# A nanobody against the helical face of a sulfur relay protein

A lone tryptophan, followed by a glycine and surrounded by acidic side chains, marks a helical face of the target, a TusE/DsrC/DsvC family sulfur relay protein from Pseudomonadota. Every structure and outcome here is a computed prediction, with no binding experiment behind it.

Target sequence: MNEAENTMTHDGEIPVYDAVKDLSNDELEQTVKKNAAAKNFTLNDEHWGVIHTLVDHYRNDCQTRDCLAAHEQMRFLEEAYESEGGSKYLYMLFDTPDLEKRGVLTQIHELAGLPGLRLDTDKGFGTAF

Starting nanobody: QVQLQESGGGLVQAGDSLRLSCAASGRIVVTLRMGWFRQAPGKEREFVAASSYSTYYADSVKGRFTISRNNAKNTVYLQMNSLKPEDTAVYYCVAKGVIRDPDTGRYSLEDYWGQGTQVTVSS

The two are predicted to dock like this:
Amino acid sequence: MNEAENTMTHDGEIPVYDAVKDLSNDELEQTVKKNAAAKNFTLNDEHWGVIHTLVDHYRNDCQTRDCLAAHEQMRFLEEAYESEGGSKYLYMLFDTPDLEKRGVLTQIHELAGLPGLRLDTDKGFGTAF
Amino acid sequence: QVQLQESGGGLVQAGDSLRLSCAASGRIVVTLRMGWFRQAPGKEREFVAASSYSTYYADSVKGRFTISRNNAKNTVYLQMNSLKPEDTAVYYCVAKGVIRDPDTGRYSLEDYWGQGTQVTVSS
């Protein structure tokens, strides 16, 4: 868990920006490699591309927003990768046979050691992204 | 925006070495791959080497060429040893990476090619 130097949200959550503002790409990569090995997850260039893109977005776009709403960050990724097929590309890239119900963002946050996501509860259940 | 600039080409004798450099200017969020292709006169462009989280080489250059990167300088290098006349070609730097548009903040995955640098190996 990354240390938050400043403020927590009203509900005690750590804004995603506080988790990434002092995180170097080398530290991110070390963390991702460690966590991928623990999960027996094989990383390729496209995984790294998506992970770095998301973290860069958090660094640039989340200074005044907590960015923990999973559906918003998934939309961001879908737009960034629209030329590759958007959500279809992302789900194929991160959908392993034994992790079918685990969402793309949840996997990235677990790999990168980032704070937990705010799940969509409108359906009465948590939604995996 | 992003430009790739090759350097280090020239005219050398068979058996000599050359080191090509390619520097990316502009802001790349993440570079998935950087590498080199080459095109000899009258032939199609062919893959030479690529560097990502692994390195890859064409069979024709394996053991003679070494690719490396300096991430701090956004630069890829190709050390070419034991050069042969058949290595004569225009060498193109290539990169695949994610760019953030500074005006819109939009991210997209893009491919970039340099203008090429001539390597000529005389017998």

Numbering runs sequentially along each chain, without an antibody scheme. The binder starts with CDR1 and CDR2 around target D45, W48 and G49, and CDR3 across target T53, D56, H57 and F76. Each variant is made from, and compared with, the template, meaning the best design so far. A "position" always belongs to the binder.

## CDR1 and the tryptophan patch

What happens with V to K at position 29, where the valine rests against target D56?

Result: The variant ranks far worse, and no reliable pose emerges. Lysine beside aspartate looks attractive, but this spot may need a compact nonpolar group more than a complementary charge.

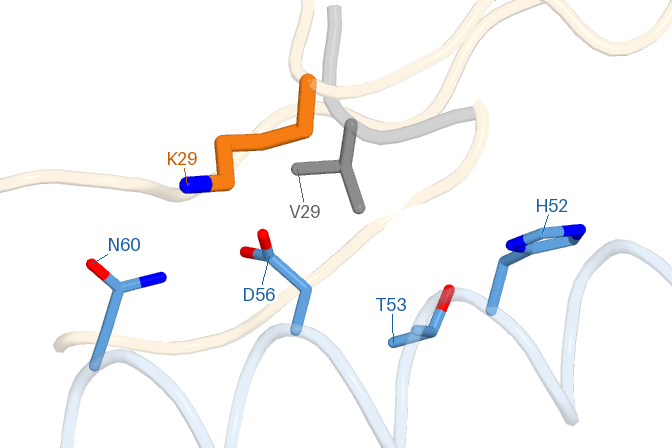
V to K at position 29 is overlaid near target H52, T53, D56 and N60, with the old side chain gray, the new one orange and target residues blue. These views use one predicted model apiece and draw its polar contacts as dashes; the text counts only contacts that most of the models share.

How about V to I at position 30, where the valine touches target G49 and H52?

Result: The modelled interface improves, and this becomes the template. Isoleucine keeps target H52 and trades G49 for W48, so its extra carbon may help it reach the indole ring.

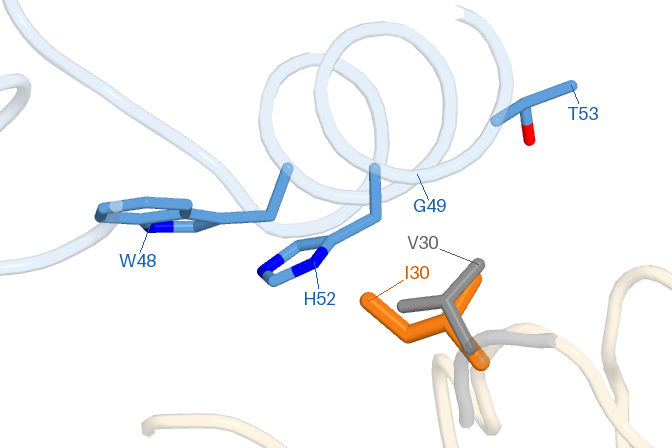
V to I at position 30 is shown with target W48, G49, H52 and T53.

What if I to V at position 30 comes with Y to F at position 53? The isoleucine lies against target W48 and H52, while the tyrosine contacts target D45 and W48 and has a backbone hydrogen bond with D45.

Result: The pair is far inferior by the score and cannot be placed with confidence. Losing the tyrosine hydroxyl near acidic residues may matter, but its effect cannot be separated from the other swap.

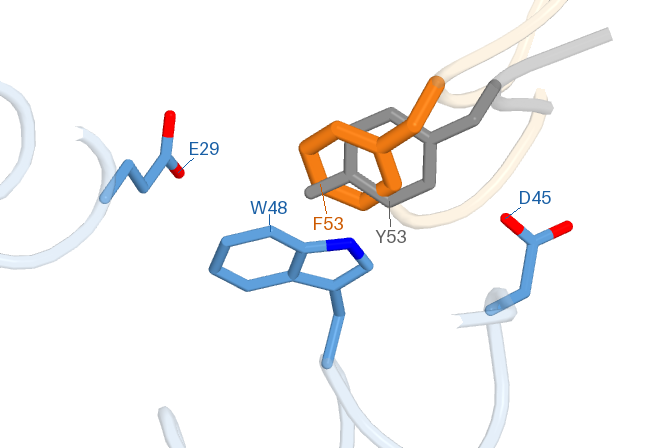
Y to F at position 53 is shown with target E29, D45 and W48.

## CDR2 and the edges of the site

What comes of S to K at position 52 with L to H at position 109? The serine hydrogen-bonds to target D45, and the CDR3 leucine leans on target Y81 and E84.

Result: This variant ranks far better, and both swaps enter the template. Histidine stays against target Y81 and hydrogen-bonds to it and to T53, while lysine finds no steady partner. In CDR1, positions 29 and 30 gain target N25, and position 32 leaves D45 and takes over W48 from position 30. Binder R33 loses its salt bridge to target E46. A ring that both packs and hydrogen-bonds plausibly suits position 109, though neither swap is tested alone here.

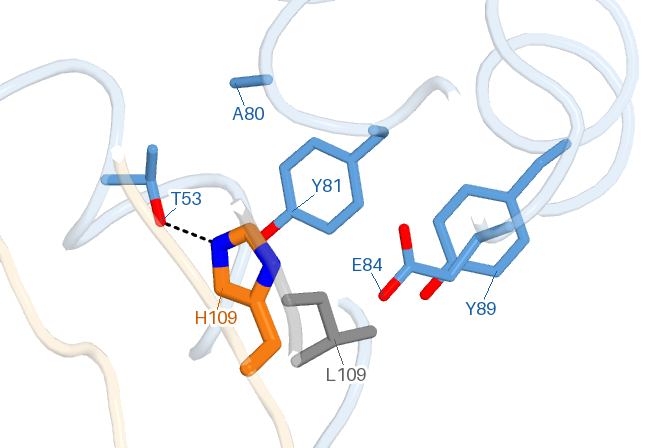
L to H at position 109 is shown with target T53, A80, Y81 and E84.

How does the site take L to H at position 32 with K to H at position 52? The leucine covers target W48 and G49, and the lysine has no lasting contact.

Result: The swaps are predicted to be strongly deleterious, leaving no trustworthy pose. Glycine leaves the helix surface open, and a polar ring may cover it less well than leucine, although either swap could be responsible.

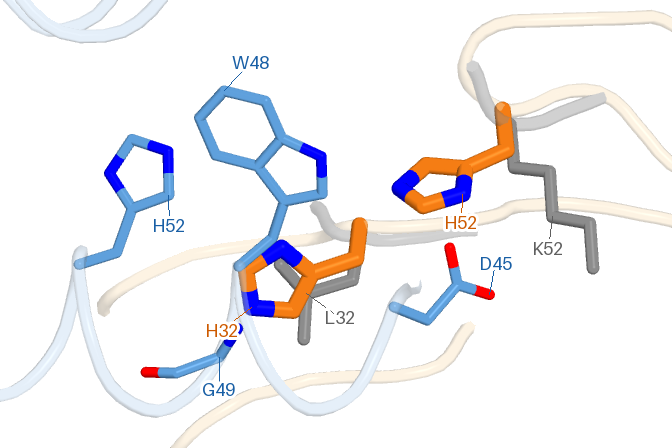
L to H at position 32 and K to H at position 52 are overlaid near target D45, W48, G49 and H52.

What about I to V at position 30 with Y to N at position 56? The isoleucine now touches target N25 and H52, and the tyrosine has no steady contact.

Result: The variant is superior by the score and becomes the template. Valine keeps only target H52, and asparagine finds no partner, so these contacts do not explain the gain. In this template, binder K52 and Y53 both engage target E29.

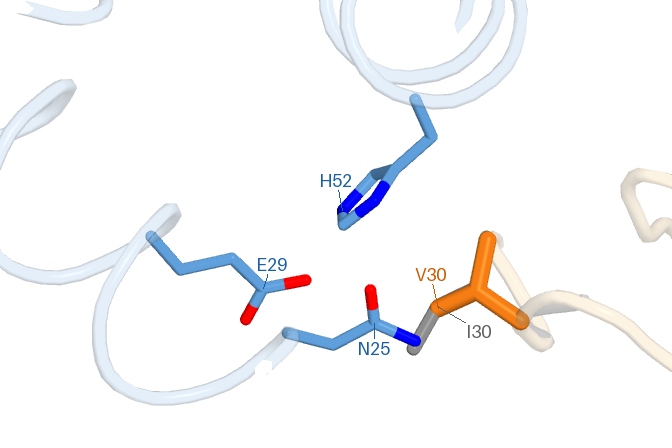
I to V at position 30 is shown with target N25, E29 and H52.

## Along the central helix

What follows from R to Q at position 100 with Y to I at position 107? The arginine touches target N60 and forms a salt bridge with D61. The tyrosine sits among target T53, D56, H57 and F76, hydrogen-bonding to D56 and to the backbone of D56 and H57.

Result: The modelled interface deteriorates sharply, with no dependable pose. The pair removes a charge, an aromatic ring and a hydroxyl, any of which could contribute.

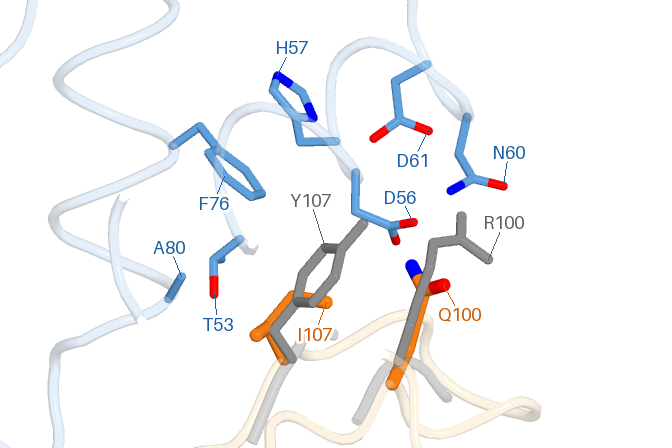
R to Q at position 100 and Y to I at position 107 are overlaid near target D56, H57, N60, D61 and F76.

What does L to M at position 32 do, given that the leucine lies over target W48 and G49?

Result: It ranks far worse. Methionine makes no steady contact, and the binder shifts. Positions 53 and 54 gain hydrogen bonds with target D45, but position 29 loses target N25 and D56, and position 52 loses its salt bridge. Both side chains are nonpolar, so leucine's branched shape probably matters.

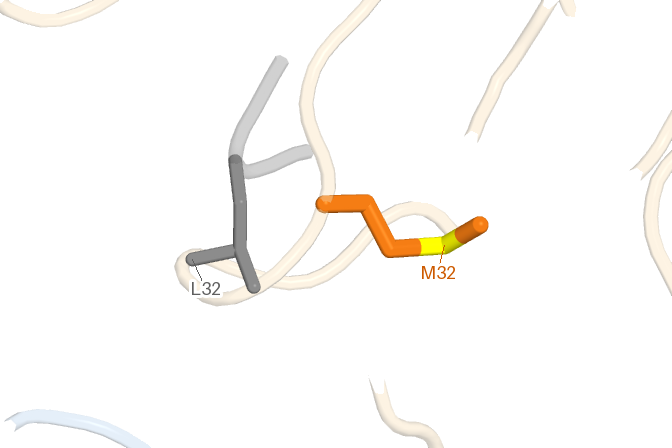
L to M at position 32 is shown in an overlay, with no target residue drawn.

How does K to Q at position 52 fare with Y to F at position 107? The lysine pairs with target E29, and the tyrosine packs and hydrogen-bonds around target D56 and H57.

Result: The pair is expected to hurt badly. The binder adopts a different pose in which neither new residue holds a contact. Phenylalanine lacks the hydrogen-bonding hydroxyl, a plausible cause, though the salt bridge disappears too.

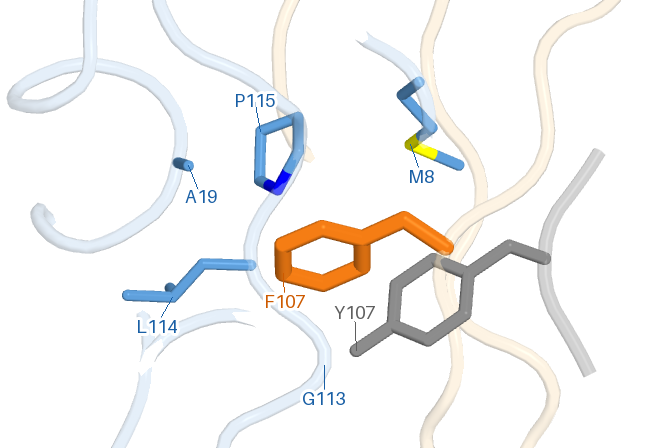
Y to F at position 107 is shown in an overlay with target M8, A19, G113, L114 and P115.

What of R to Y at position 33 with Y to V at position 53? The arginine rests on target D45. The tyrosine lies against target E29 and W48 and hydrogen-bonds to E29.

Result: By the score, this variant is far inferior. The pose shifts, position 33 loses steady contact, valine retains only target W48, and binder K52 parts from target E29. Valine is probably too short to span W48 and E29, but the blame may be shared.

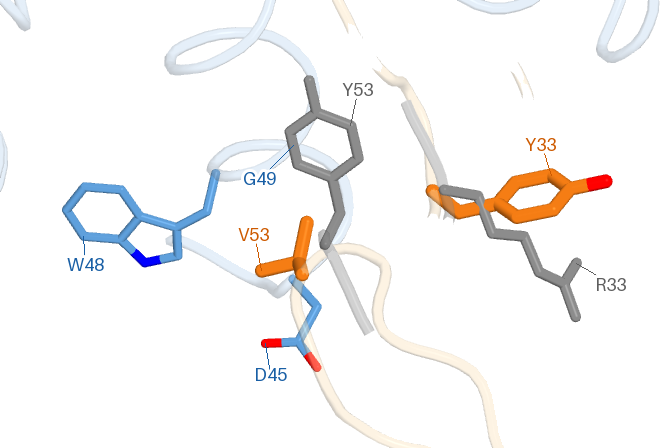
R to Y at position 33 and Y to V at position 53 are shown in an overlay with target D45, W48 and G49.

And L to M at position 32 with R to K at position 100? The leucine contacts target W48 and G49, and the arginine target N60 and D61.

Result: The variant ranks far worse and has no reliable pose. Methionine alone already costs a great deal, so this says little about whether lysine can replace arginine.

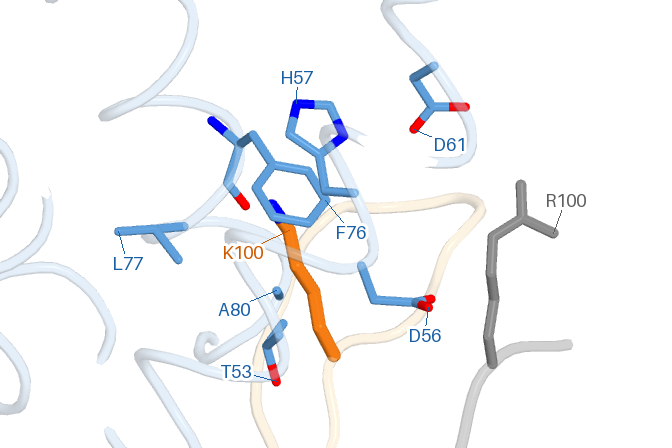
R to K at position 100 is overlaid near target D56, H57, D61 and F76.

## Around target E29, D45 and G49

What happens with K to S at position 52, where the lysine forms a salt bridge with target E29?

Result: The swap is predicted to be about neutral, and the template keeps lysine. Serine hydrogen-bonds to target D45, apparently a fair exchange. This suggests that histidine at position 109 drove the earlier joint gain, although the template has changed since.

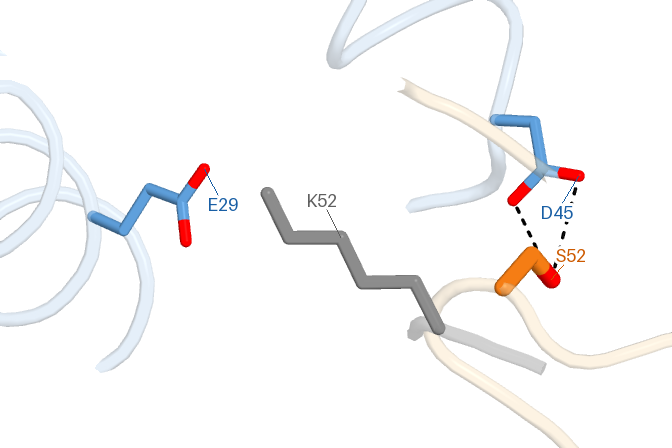
K to S at position 52 is shown with target E29 and D45.

How do L to D at position 32 and R to Y at position 33 fare together? The leucine covers target W48 and G49, and the arginine touches target D45.

Result: The modelled interface deteriorates. Aspartate only grazes target D45, E46 and G49, while tyrosine keeps the D45 contact. Positions 52 and 53 gain target D45 and position 30 gains G49, but position 29 loses its contacts and the E29 salt bridge breaks. Adding a negative charge and removing a positive one probably suits this acidic patch poorly.

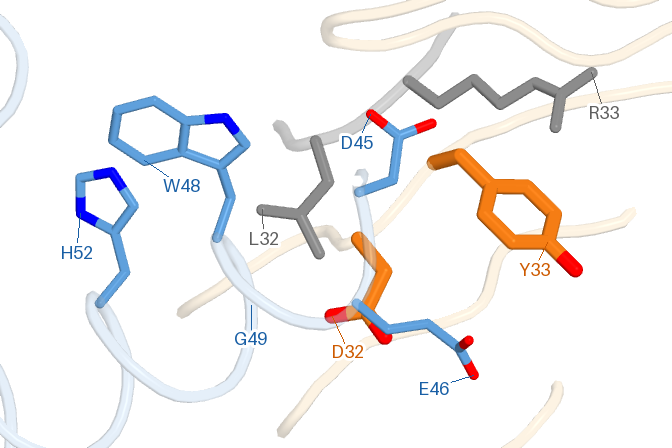
L to D at position 32 and R to Y at position 33 are shown with target D45, E46, W48 and G49.

What about K to R at position 52 with V to T at position 98? The lysine pairs with target E29, and the valine sits against target G49 and T53.

Result: This variant ranks worse. Arginine finds no steady partner, threonine merely brushes target T53, and binder H109 now touches T53 without hydrogen-bonding to it. A hydroxyl in place of a methyl may weaken the packing, though arginine could also contribute.

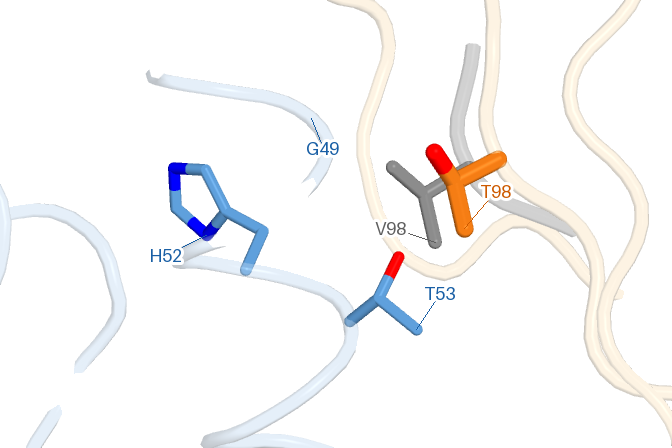
V to T at position 98 is shown with target G49, H52 and T53.

## CDR3 beside target D56 and H57

What does Y to R at position 107 do? The tyrosine contacts target T53, D56, H57 and F76, with hydrogen bonds to D56 and the helix backbone.

Result: The swap is predicted to be strongly deleterious, and the binder cannot be placed reliably. Arginine could in principle pair with target D56, but it seems unable to replace a rigid ring that packs while positioning a hydroxyl.

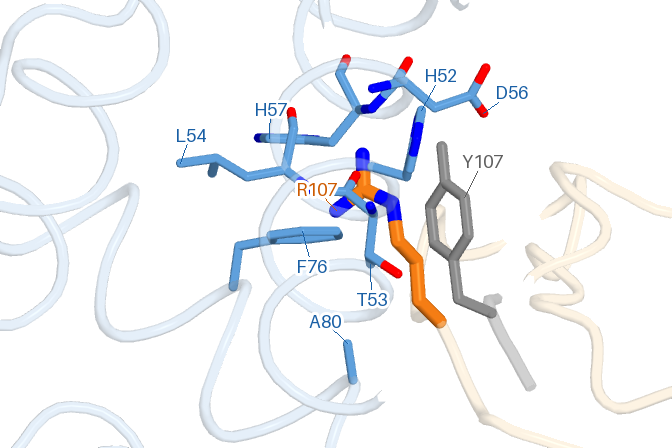
Y to R at position 107 is overlaid near target T53, D56, H57 and F76.

What if K to Y at position 52 accompanies Y to R at position 107? The old residues engage target E29 and the patch around target D56, respectively.

Result: The pair ranks far worse, with no credible pose. Arginine at position 107 is likely enough to explain this, and the CDR2 tyrosine does not compensate.

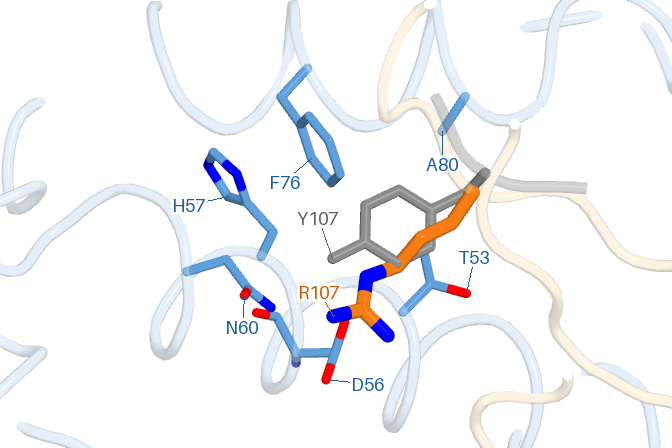
Y to R at position 107 is overlaid near target D56, H57, N60 and F76.

What if L to F at position 32 accompanies Y to R at position 107? The leucine lies on target W48 and G49, and the tyrosine around target D56 and H57.

Result: The variant is far inferior by the score, and its pose is uncertain. With arginine already so costly, phenylalanine's own effect cannot be read.

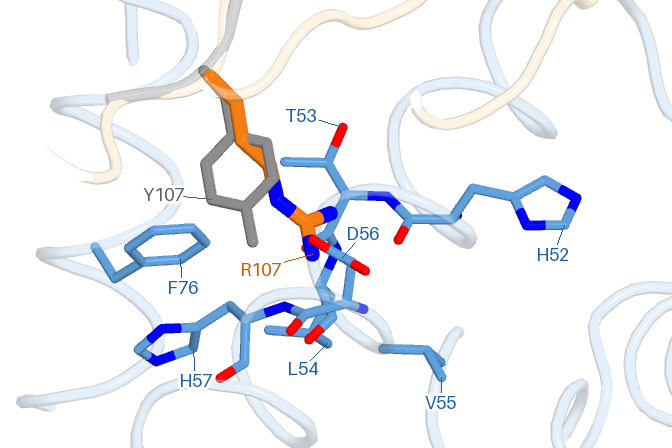
Y to R at position 107 is overlaid near target H52, T53, D56, H57 and F76.

## The whole interface

The best design carries S to K at position 52, Y to N at position 56 and L to H at position 109, with position 30 back at valine. It ranks far better than the start, and its interface is predicted with confidence.

Final nanobody: QVQLQESGGGLVQAGDSLRLSCAASGRIVVTLRMGWFRQAPGKEREFVAASKYSTNYADSVKGRFTISRNNAKNTVYLQMNSLKPEDTAVYYCVAKGVIRDPDTGRYSHEDYWGQGTQVTVSS

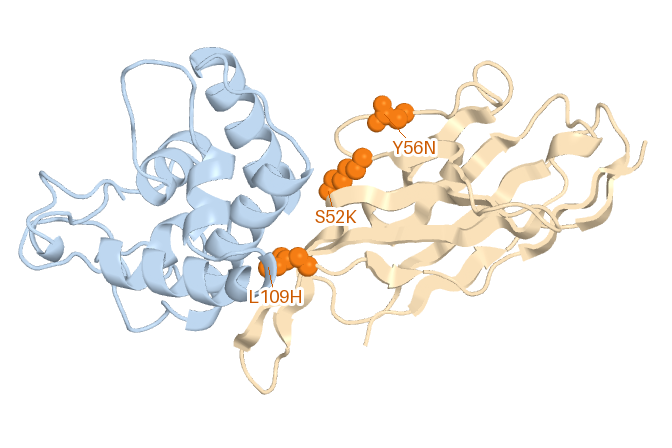
The whole complex is shown with the target pale blue, the binder pale orange and the side chains that differ from the start as orange spheres.

The predictions favor tyrosine at position 107, packing and hydrogen-bonding around target D56 and H57, leucine at position 32 over target W48 and G49, and valine at position 29 against target D56. Single swaps support each of these. On the weaker evidence of paired swaps, they favor histidine at position 109 between target T53 and Y81, tyrosine at position 53 across target E29 and W48, nonpolar valine at position 98, and arginines at positions 33 and 100 beside target D45 and D61. Position 30 accepts valine or isoleucine depending on context, and position 52 accepts lysine or serine.

The predictions argue against replacing a close-packed residue with a long positive one merely because the target is acidic, against changing the shape or polarity of position 32, and, more tentatively, against removing the hydroxyls of the contacting tyrosines.